# Substitutions in a nanobody against a DUF5615 domain-containing protein

The target was a bacterial DUF5615 domain-containing protein.

Target sequence: MKVLLDESLPRRLKDALEGHDVSTVRDEDWDGKKNGELLELASGRFDVFVTPDQGFEHQQNLRRIDMGVIVLIAKTNRLVDYLPLVSRLLDALASRAAWPDHPRLRLTGRCT

Starting nanobody, numbered sequentially along the chain: EVQLVESGGGLVQAGGSLRLSCVASGIISSGSLMAWYRQPPGNERDWVATILQKLAVYADSVKGRFTVSRDNAKNTLYLQMNSLEPEDTATYYCWDQRNNIWGQGTLVTVSS

Here is the predicted structure of the unmutated complex.
């Protein structure tokens, strides 16, 4: 799948997403875009956007975009605290082809 | 069903090396998060290292001395331990997050 990572996520998370085409918001030169604007730009180009920013859960245009949004909420910003959430993300991505057209899956992480 | 069996522990002189193995019996997803923990005598179980895909993270106390790796074809998790110190003396356990299972442990004793 084509995965867009929020720039605020640890960059090494790409190494845990083998088998996917992963880009960051910065790789696309989209840093500084507002949440709604970012979603519109990414829609149709990416299959899923992954972010720690809970503000994306409340974006009203989520129903209009053709892209999943997954929010990762770790205990800390440390990479080790994100890894359990990424493991759950990998499971969700593996099953995505069996999902109905809508709605997109939401993922709120907890420490293991 | 699924079981984890650690091996490779033993008595080693300070400065020596050991390689621990953790063999899974049953179905373990290749994308599952796995980890090594250790329990020093009379102490609580401490985190050592975690691996997910190509991404490995380590406790500060073992960085640069220990390397975690995984051979998915053999359903085996490894811990290469170099420059061992008496403080590394512990029972070492492997853990699989998806099934929330632990091995029975393998004892490592580092003599001065």
């Amino acid at each position: 799948m084509k995965v867009l990572l929020d720039e605020s996520l640890p960059r090494r998370l790409k190494d845990a997403l083998e088998g996917h085409d992963v880009s960051t918001v910065r790789d696309e030169d989209w840093d500084g875009k507002k949440n709604g604007e970012l979603l519109e730009l990414a829609s149709g180009r990416f299959d899923v956007f992954v972010t720690p920013d809970q503000g994306f859960e409340h974006q009203q245009n989520l129903r209009r975009i053709d892209m999943g949004v997954i929010v990762l909420i770790a205990k800390t910003n440390r990479l080790v605290d994100y890894l359990p959430l990424v493991s759950r993300l990998l499971d969700a991505l593996a099953s995505r082809a069996a999902w109905p057209d809508h709605p997109r899956l939401r993922l709120t992480g907890r420490c293991t | 069903e699924v079981q984890l069996v650690e091996s490779g522990g033993g008595l080693v002189q300070a400065g020596g090396s050991l390689r621990l193995s953790c063999v899974a019996s049953g179905i373990i997803s290749s994308g599952s998060l796995m980890a090594w923990y250790r329990q020093p005598p009379g102490n609580e179980r401490d985190w050592v290292a975690t691996i997910l895909q190509k991404l490995a993270v380590y406790a500060d106390s073992v960085k640069g001395r220990f390397t975690v790796s995984r051979d998915n074809a053999k359903n085996t998790l490894y811990l290469q331990m170099n420059s061992l110190e008496p403080e590394d003396t512990a029972t070492y356990y492997c853990w699989d997050q998806r099934n929330n299972i632990w091995g029975q442990g393998t004892l490592v004793t580092v003599s001065s």

All structures and binding outcomes here are computational predictions; none came from an assay.

## L52→V

With L52→V in CDR2, the binder was expected to bind far more tightly. Leucine had reached target A16, L83, V86, S87 and L90, whereas valine rested only against V86. The shorter side chain may have let its neighbours settle closer: binder T50 now met target L83, and binder Q97 hydrogen-bonded to target S87. This variant became the template, the best design so far and the basis for further substitutions.

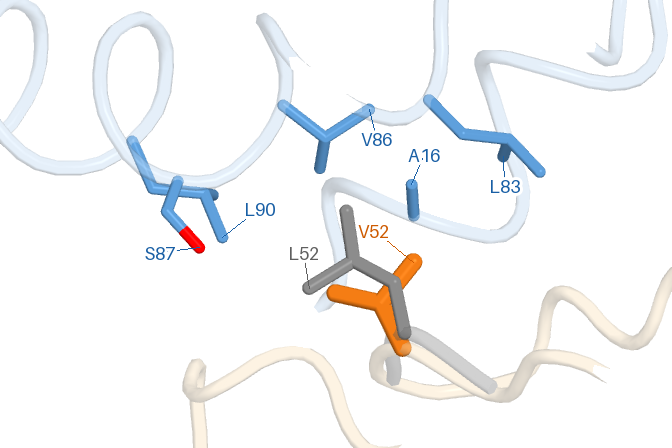
L52→V near target A16, L83, V86, S87 and L90, with the old side chain gray, the new one orange and target residues blue. Each close-up shows one of several predicted models, with close polar atoms joined by dashes; some don't hold up in repeat predictions, and the text doesn't count them.

## V57→S

Of the template and the V57→S variant, the better predicted binder was the template, by a wide margin. This CDR2 valine had lain against target L79 and L83, while serine only grazed V80 and L83. Binder K54 also lost its backbone hydrogen bond to target D15. A small polar group probably left the hydrophobic patch poorly covered.

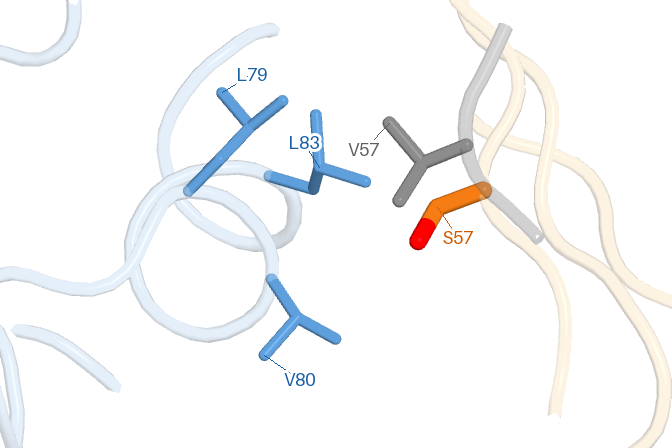
V57→S beside target L79, V80 and L83.

## S32→H

Under S32→H in CDR1, predicted affinity held steady. Serine had only brushed target S87 and histidine made no lasting contact, so there was apparently little to lose. The template kept serine.

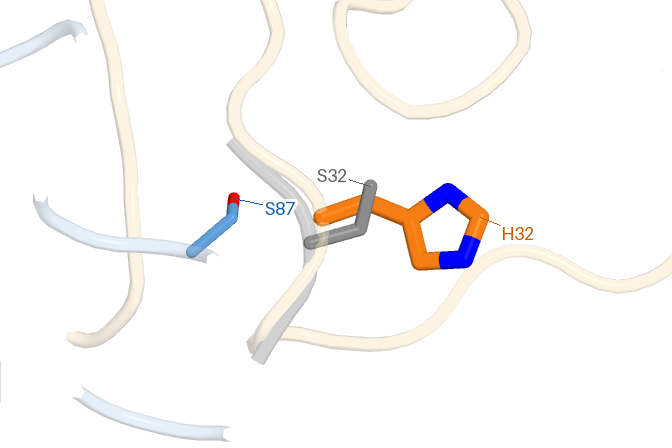
S32→H with target S87.

## G31→P, L33→K, V52→P and A56→V

After these substitutions in CDR1 and CDR2, the binder showed a large predicted loss in affinity and could not be placed reliably. In the template, binder L33 and V52 had met target L83 and V86, respectively. A charge beside that hydrophobic surface or proline-stiffened loops could have been responsible, but the effects were inseparable.

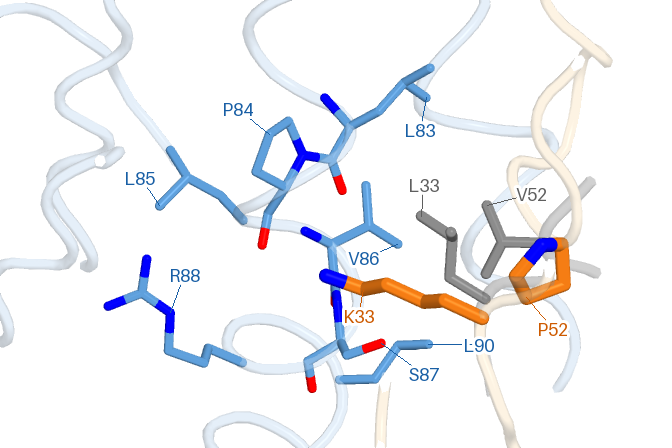
L33→K and V52→P, overlaid on the template's pose, near target L83, V86, S87 and L90.

## L55→I

With L55→I applied in CDR2, binding was presumably much reduced. Leucine had nestled among target R12, D15, A16, L79 and L83. Isoleucine kept most of these contacts but lost R12, and the backbone hydrogen bonds from binder positions 54 and 55 to target D15 disappeared. Since the two side chains are isomers, shape seemed to matter: branching next to the backbone may have disturbed the loop's fit.

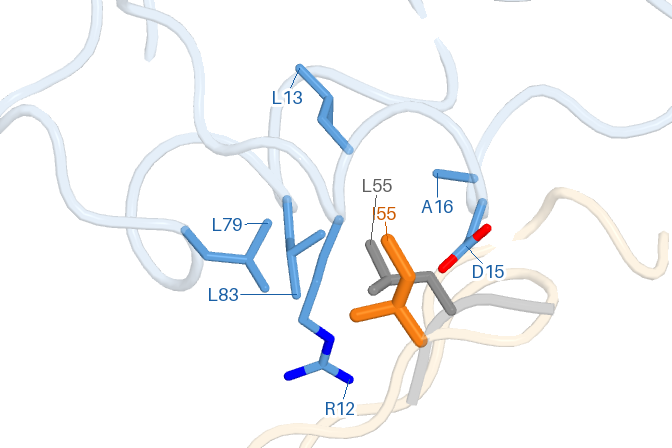
L55→I among target R12, D15, A16, L79 and L83.

## L55→E

With L55→E, the binder was expected to bind far less tightly, and no dependable pose emerged. Although target R12 offered a positive charge nearby, glutamate would have faced acidic D15 and the nonpolar residues that leucine had covered, probably a costly setting for a carboxylate.

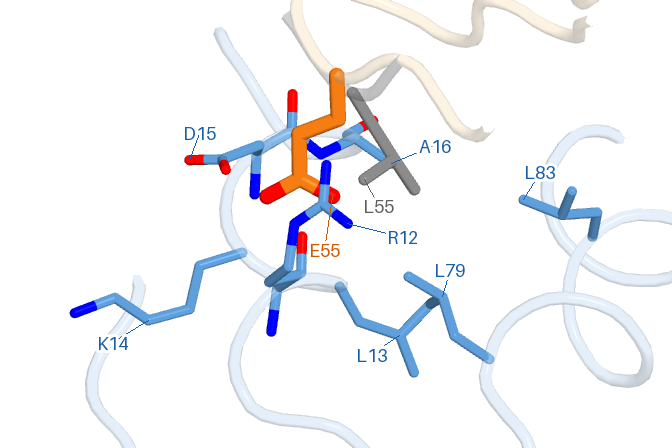
L55→E, overlaid on the template's pose, near target R12, D15, A16, L79 and L83.

## Q53→G

Between the template and the Q53→G variant, neither was predicted to be the better binder. This CDR2 glutamine had touched target A16 and E18 and hydrogen-bonded to the E18 backbone; glycine merely skimmed the area. Binder K54 lost its salt bridge to target E18, while binder V52 gained contact with target A16. The lost interactions appeared dispensable or compensated, and the template stayed unchanged.

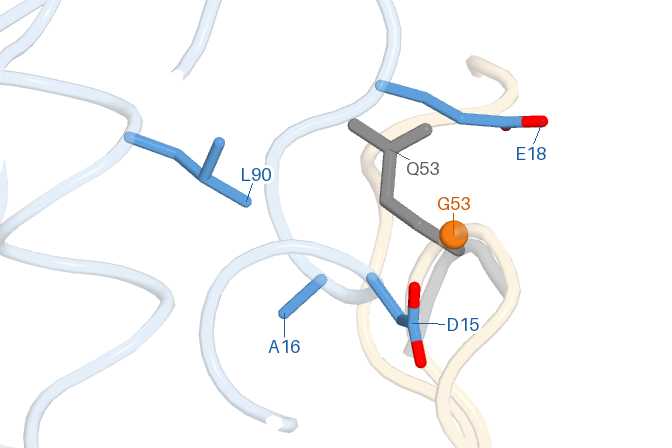
Q53→G near target D15, A16, E18 and L90.

## L55→Y

Under L55→Y, predicted affinity went down sharply, and the binder's position became uncertain. The rigid aromatic ring was probably too bulky for the space that leucine had filled between target A16 and L79.

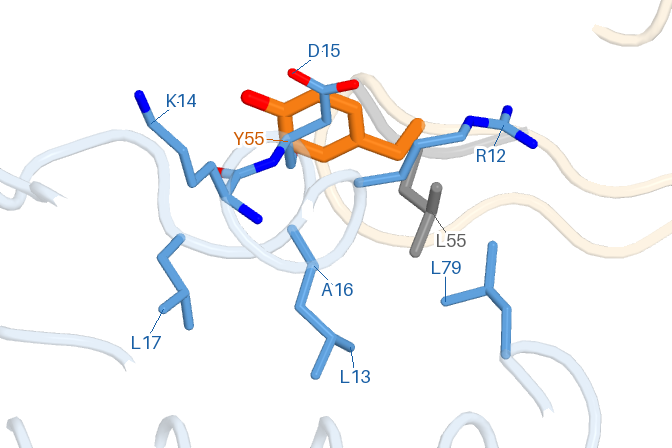
L55→Y, overlaid on the template's pose, near target R12, D15, A16 and L79.

## A56→I

After A56→I in CDR2, the binder showed a predicted gain in affinity over the template. Both residues hydrogen-bonded to target R12 through their backbone, so the contacts did not explain the gain. Isoleucine's preference for an extended backbone may have steadied the loop. This variant became the template.

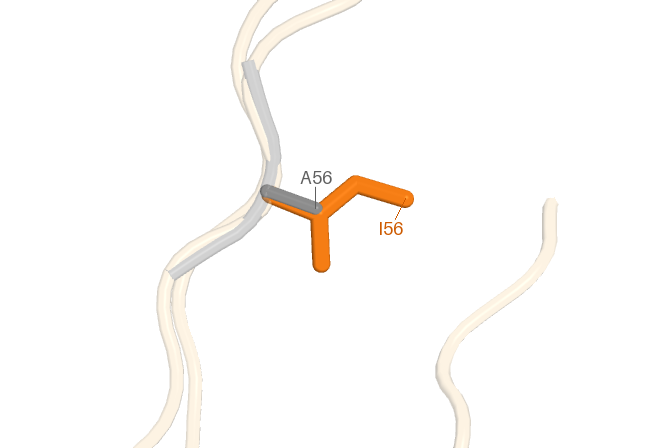
A56→I, with no target residue close enough to be drawn.

## L33→V, V52→T, Q53→V and I56→T

With this set applied, binding was presumably much reduced. The binder adopted a different pose, in which position 33 moved from target L83 to A16 and position 52 left target V86. Position 53 only grazed target E18, and position 56 lost its bond to target R12. No single substitution could be blamed.

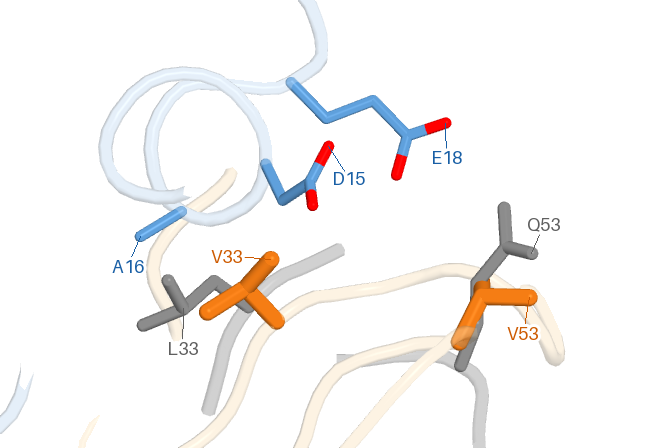
Q53→V and L33→V near target D15, A16 and E18, with the template overlaid on the new pose.

## Q53→N, L55→Y, V57→L and R98→N

With these four substitutions, the binder was expected to bind far less tightly, and it lacked a credible pose. L55→Y had already been damaging alone and may have sufficed here. R98→N in CDR3 also removed the charge that had paired with target D91, though its effect was not isolated.

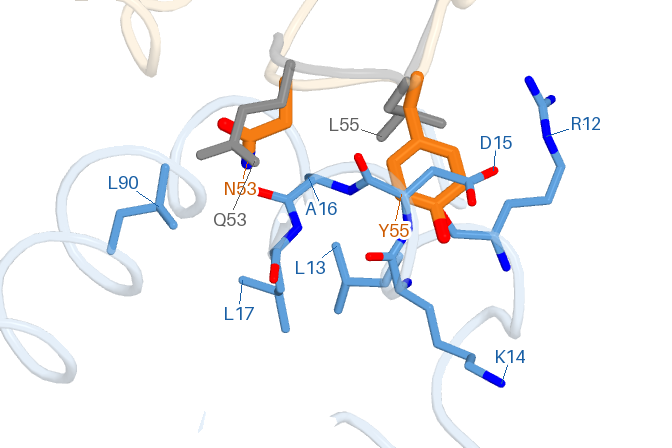
L55→Y and Q53→N, overlaid on the template's pose, near target R12, D15, A16 and L90.

## T50→D, Q53→P, K54→R and R98→T

Of the template and this variant, the template was by far the better predicted binder. The variant could not be positioned with confidence. Aspartate brought a charge to where binder T50 had met target L83, proline constrained the loop beside target D15, and threonine could not form the salt bridge to target D91. Any of these might have contributed.

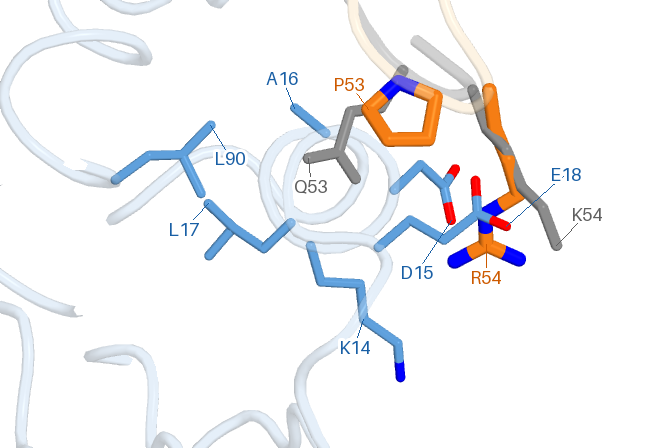
Q53→P and K54→R near target D15, A16, E18 and L90.

## S29→T, S32→T, Q53→N and N99→R

Under these substitutions, predicted affinity went up. Only position 53 contacted the target consistently, and the shorter asparagine hydrogen-bonded to the backbone of target A16 instead of E18. Elsewhere, binder L33 reached target V86, binder V52 reached target A16, and binder Q97 bonded to the target L83 backbone, while binder K54 lost its salt bridge. A snugger fit may explain the gain, but credit belonged to the whole set, which was carried into the new template.

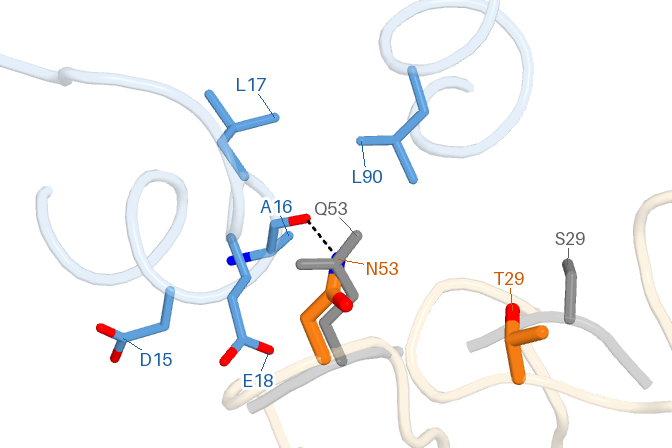
Q53→N and S29→T, with target D15, A16, L17, E18 and L90.

## T32→S, V52→F, N53→I and L55→F

After these substitutions, the binder showed a large predicted loss in affinity. The pose shifted, and position 52 moved from target A16 and V86 to L83 and S87. Position 53 lost its hydrogen bond to target A16, and binder K54 lost its bond to target D15. The two aromatic rings may have pushed CDR2 out of place, though this variant could not separate their effects from the rest.

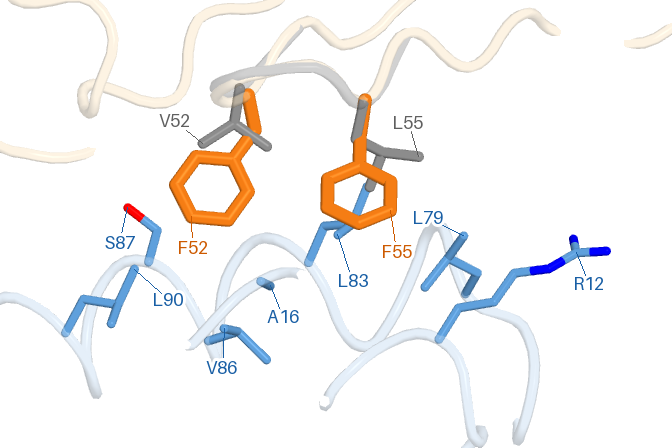
L55→F and V52→F near target A16, L79, L83 and V86, with the template overlaid on the new pose.

## G31→S, L33→I, K54→V and I56→V

With this combination applied, binding was presumably reduced. Binder I33 still met target V86 and added S87, and the backbone bonds at positions 54 and 56 survived. However, position 54 no longer touched target E18, binder L55 lost its backbone bond to target D15, and binder Q97 lost its hydrogen bonds to target S87. These losses may together have outweighed the added contact.

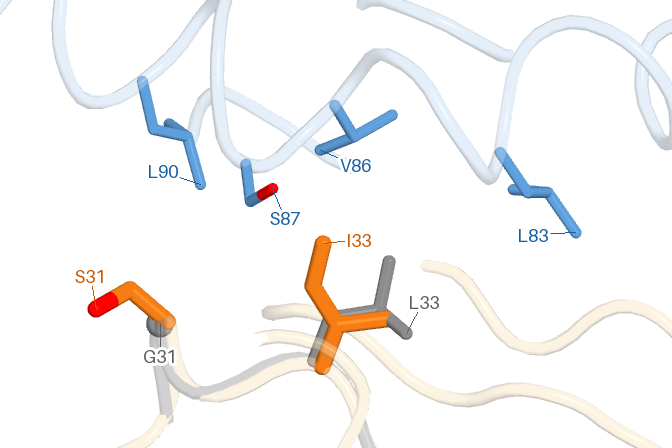
L33→I and G31→S near target L83, V86, S87 and L90.

## V52→F

With V52→F alone, the binder was expected to bind far less tightly, and no trustworthy pose was found. Valine had fitted between target A16 and V86. Together with the earlier gain on replacing leucine, this suggested that the site had little room for bulk.

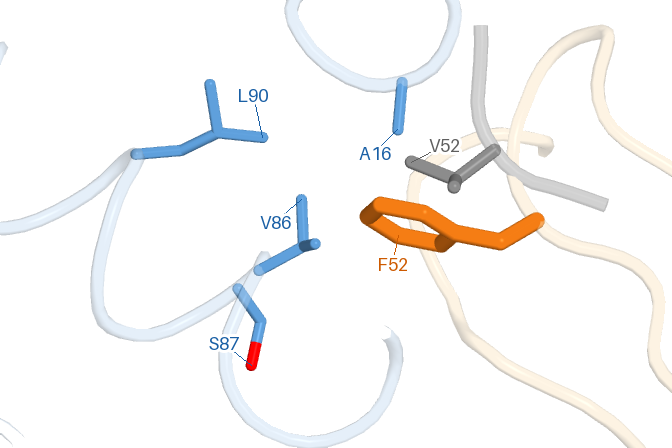
V52→F among target A16, V86, S87 and L90.

## G31→Q

Between the template and the G31→Q variant, predictions favored neither. Like glycine, glutamine at this CDR1 position only brushed target L90, and it also grazed E18. Binder Q97 lost part of its contact with target S87 at no evident cost. The template kept glycine.

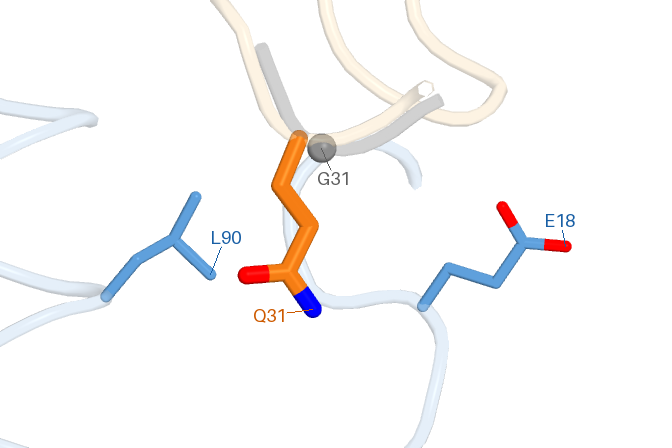
G31→Q near target E18 and L90.

## What the target wants from a binder

The best design carried S29→T, S32→T, L52→V, Q53→N, A56→I and N99→R. It was predicted to bind far better than the starting nanobody, with a confidently modelled interface.

Final sequence: EVQLVESGGGLVQAGGSLRLSCVASGIITSGTLMAWYRQPPGNERDWVATIVNKLIVYADSVKGRFTVSRDNAKNTLYLQMNSLEPEDTATYYCWDQRRNIWGQGTLVTVSS

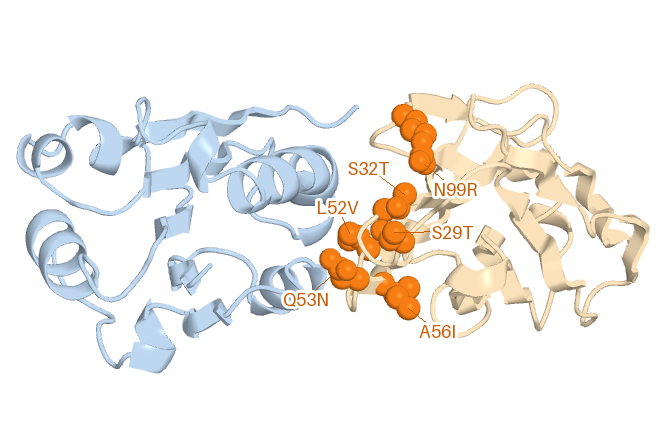
The final complex, with the target pale blue, the binder pale orange and side chains that differ from the start as orange spheres.

The predictions favored a CDR2 whose aliphatic side chains closely fitted the target's helical surface. That meant compact valine at 52 against target A16 and V86, leucine at 55 among target R12, D15, A16 and L79, and nonpolar valine at 57 over target L79 and L83. Binder L33, W47 and T50 extended this coverage to target V86, V80 and L83, respectively.

Polar contacts surrounded that core. The backbone of binder residues 54 to 56 bonded to target D15 and R12, with isoleucine preferred over alanine at 56. In CDR3, Q97 bonded to target S87 and the L83 backbone, and R98 paired with target D91, though neither was tested alone. Binder positions 31, 32 and 53 tolerated some change, and the salt bridge to target E18 appeared optional.

The predictions argued against bulk at 52, serine at 57, and charge, aromatic rings or even isoleucine at 55. Fit in these places appeared to count for more than the breadth of any one residue's contacts.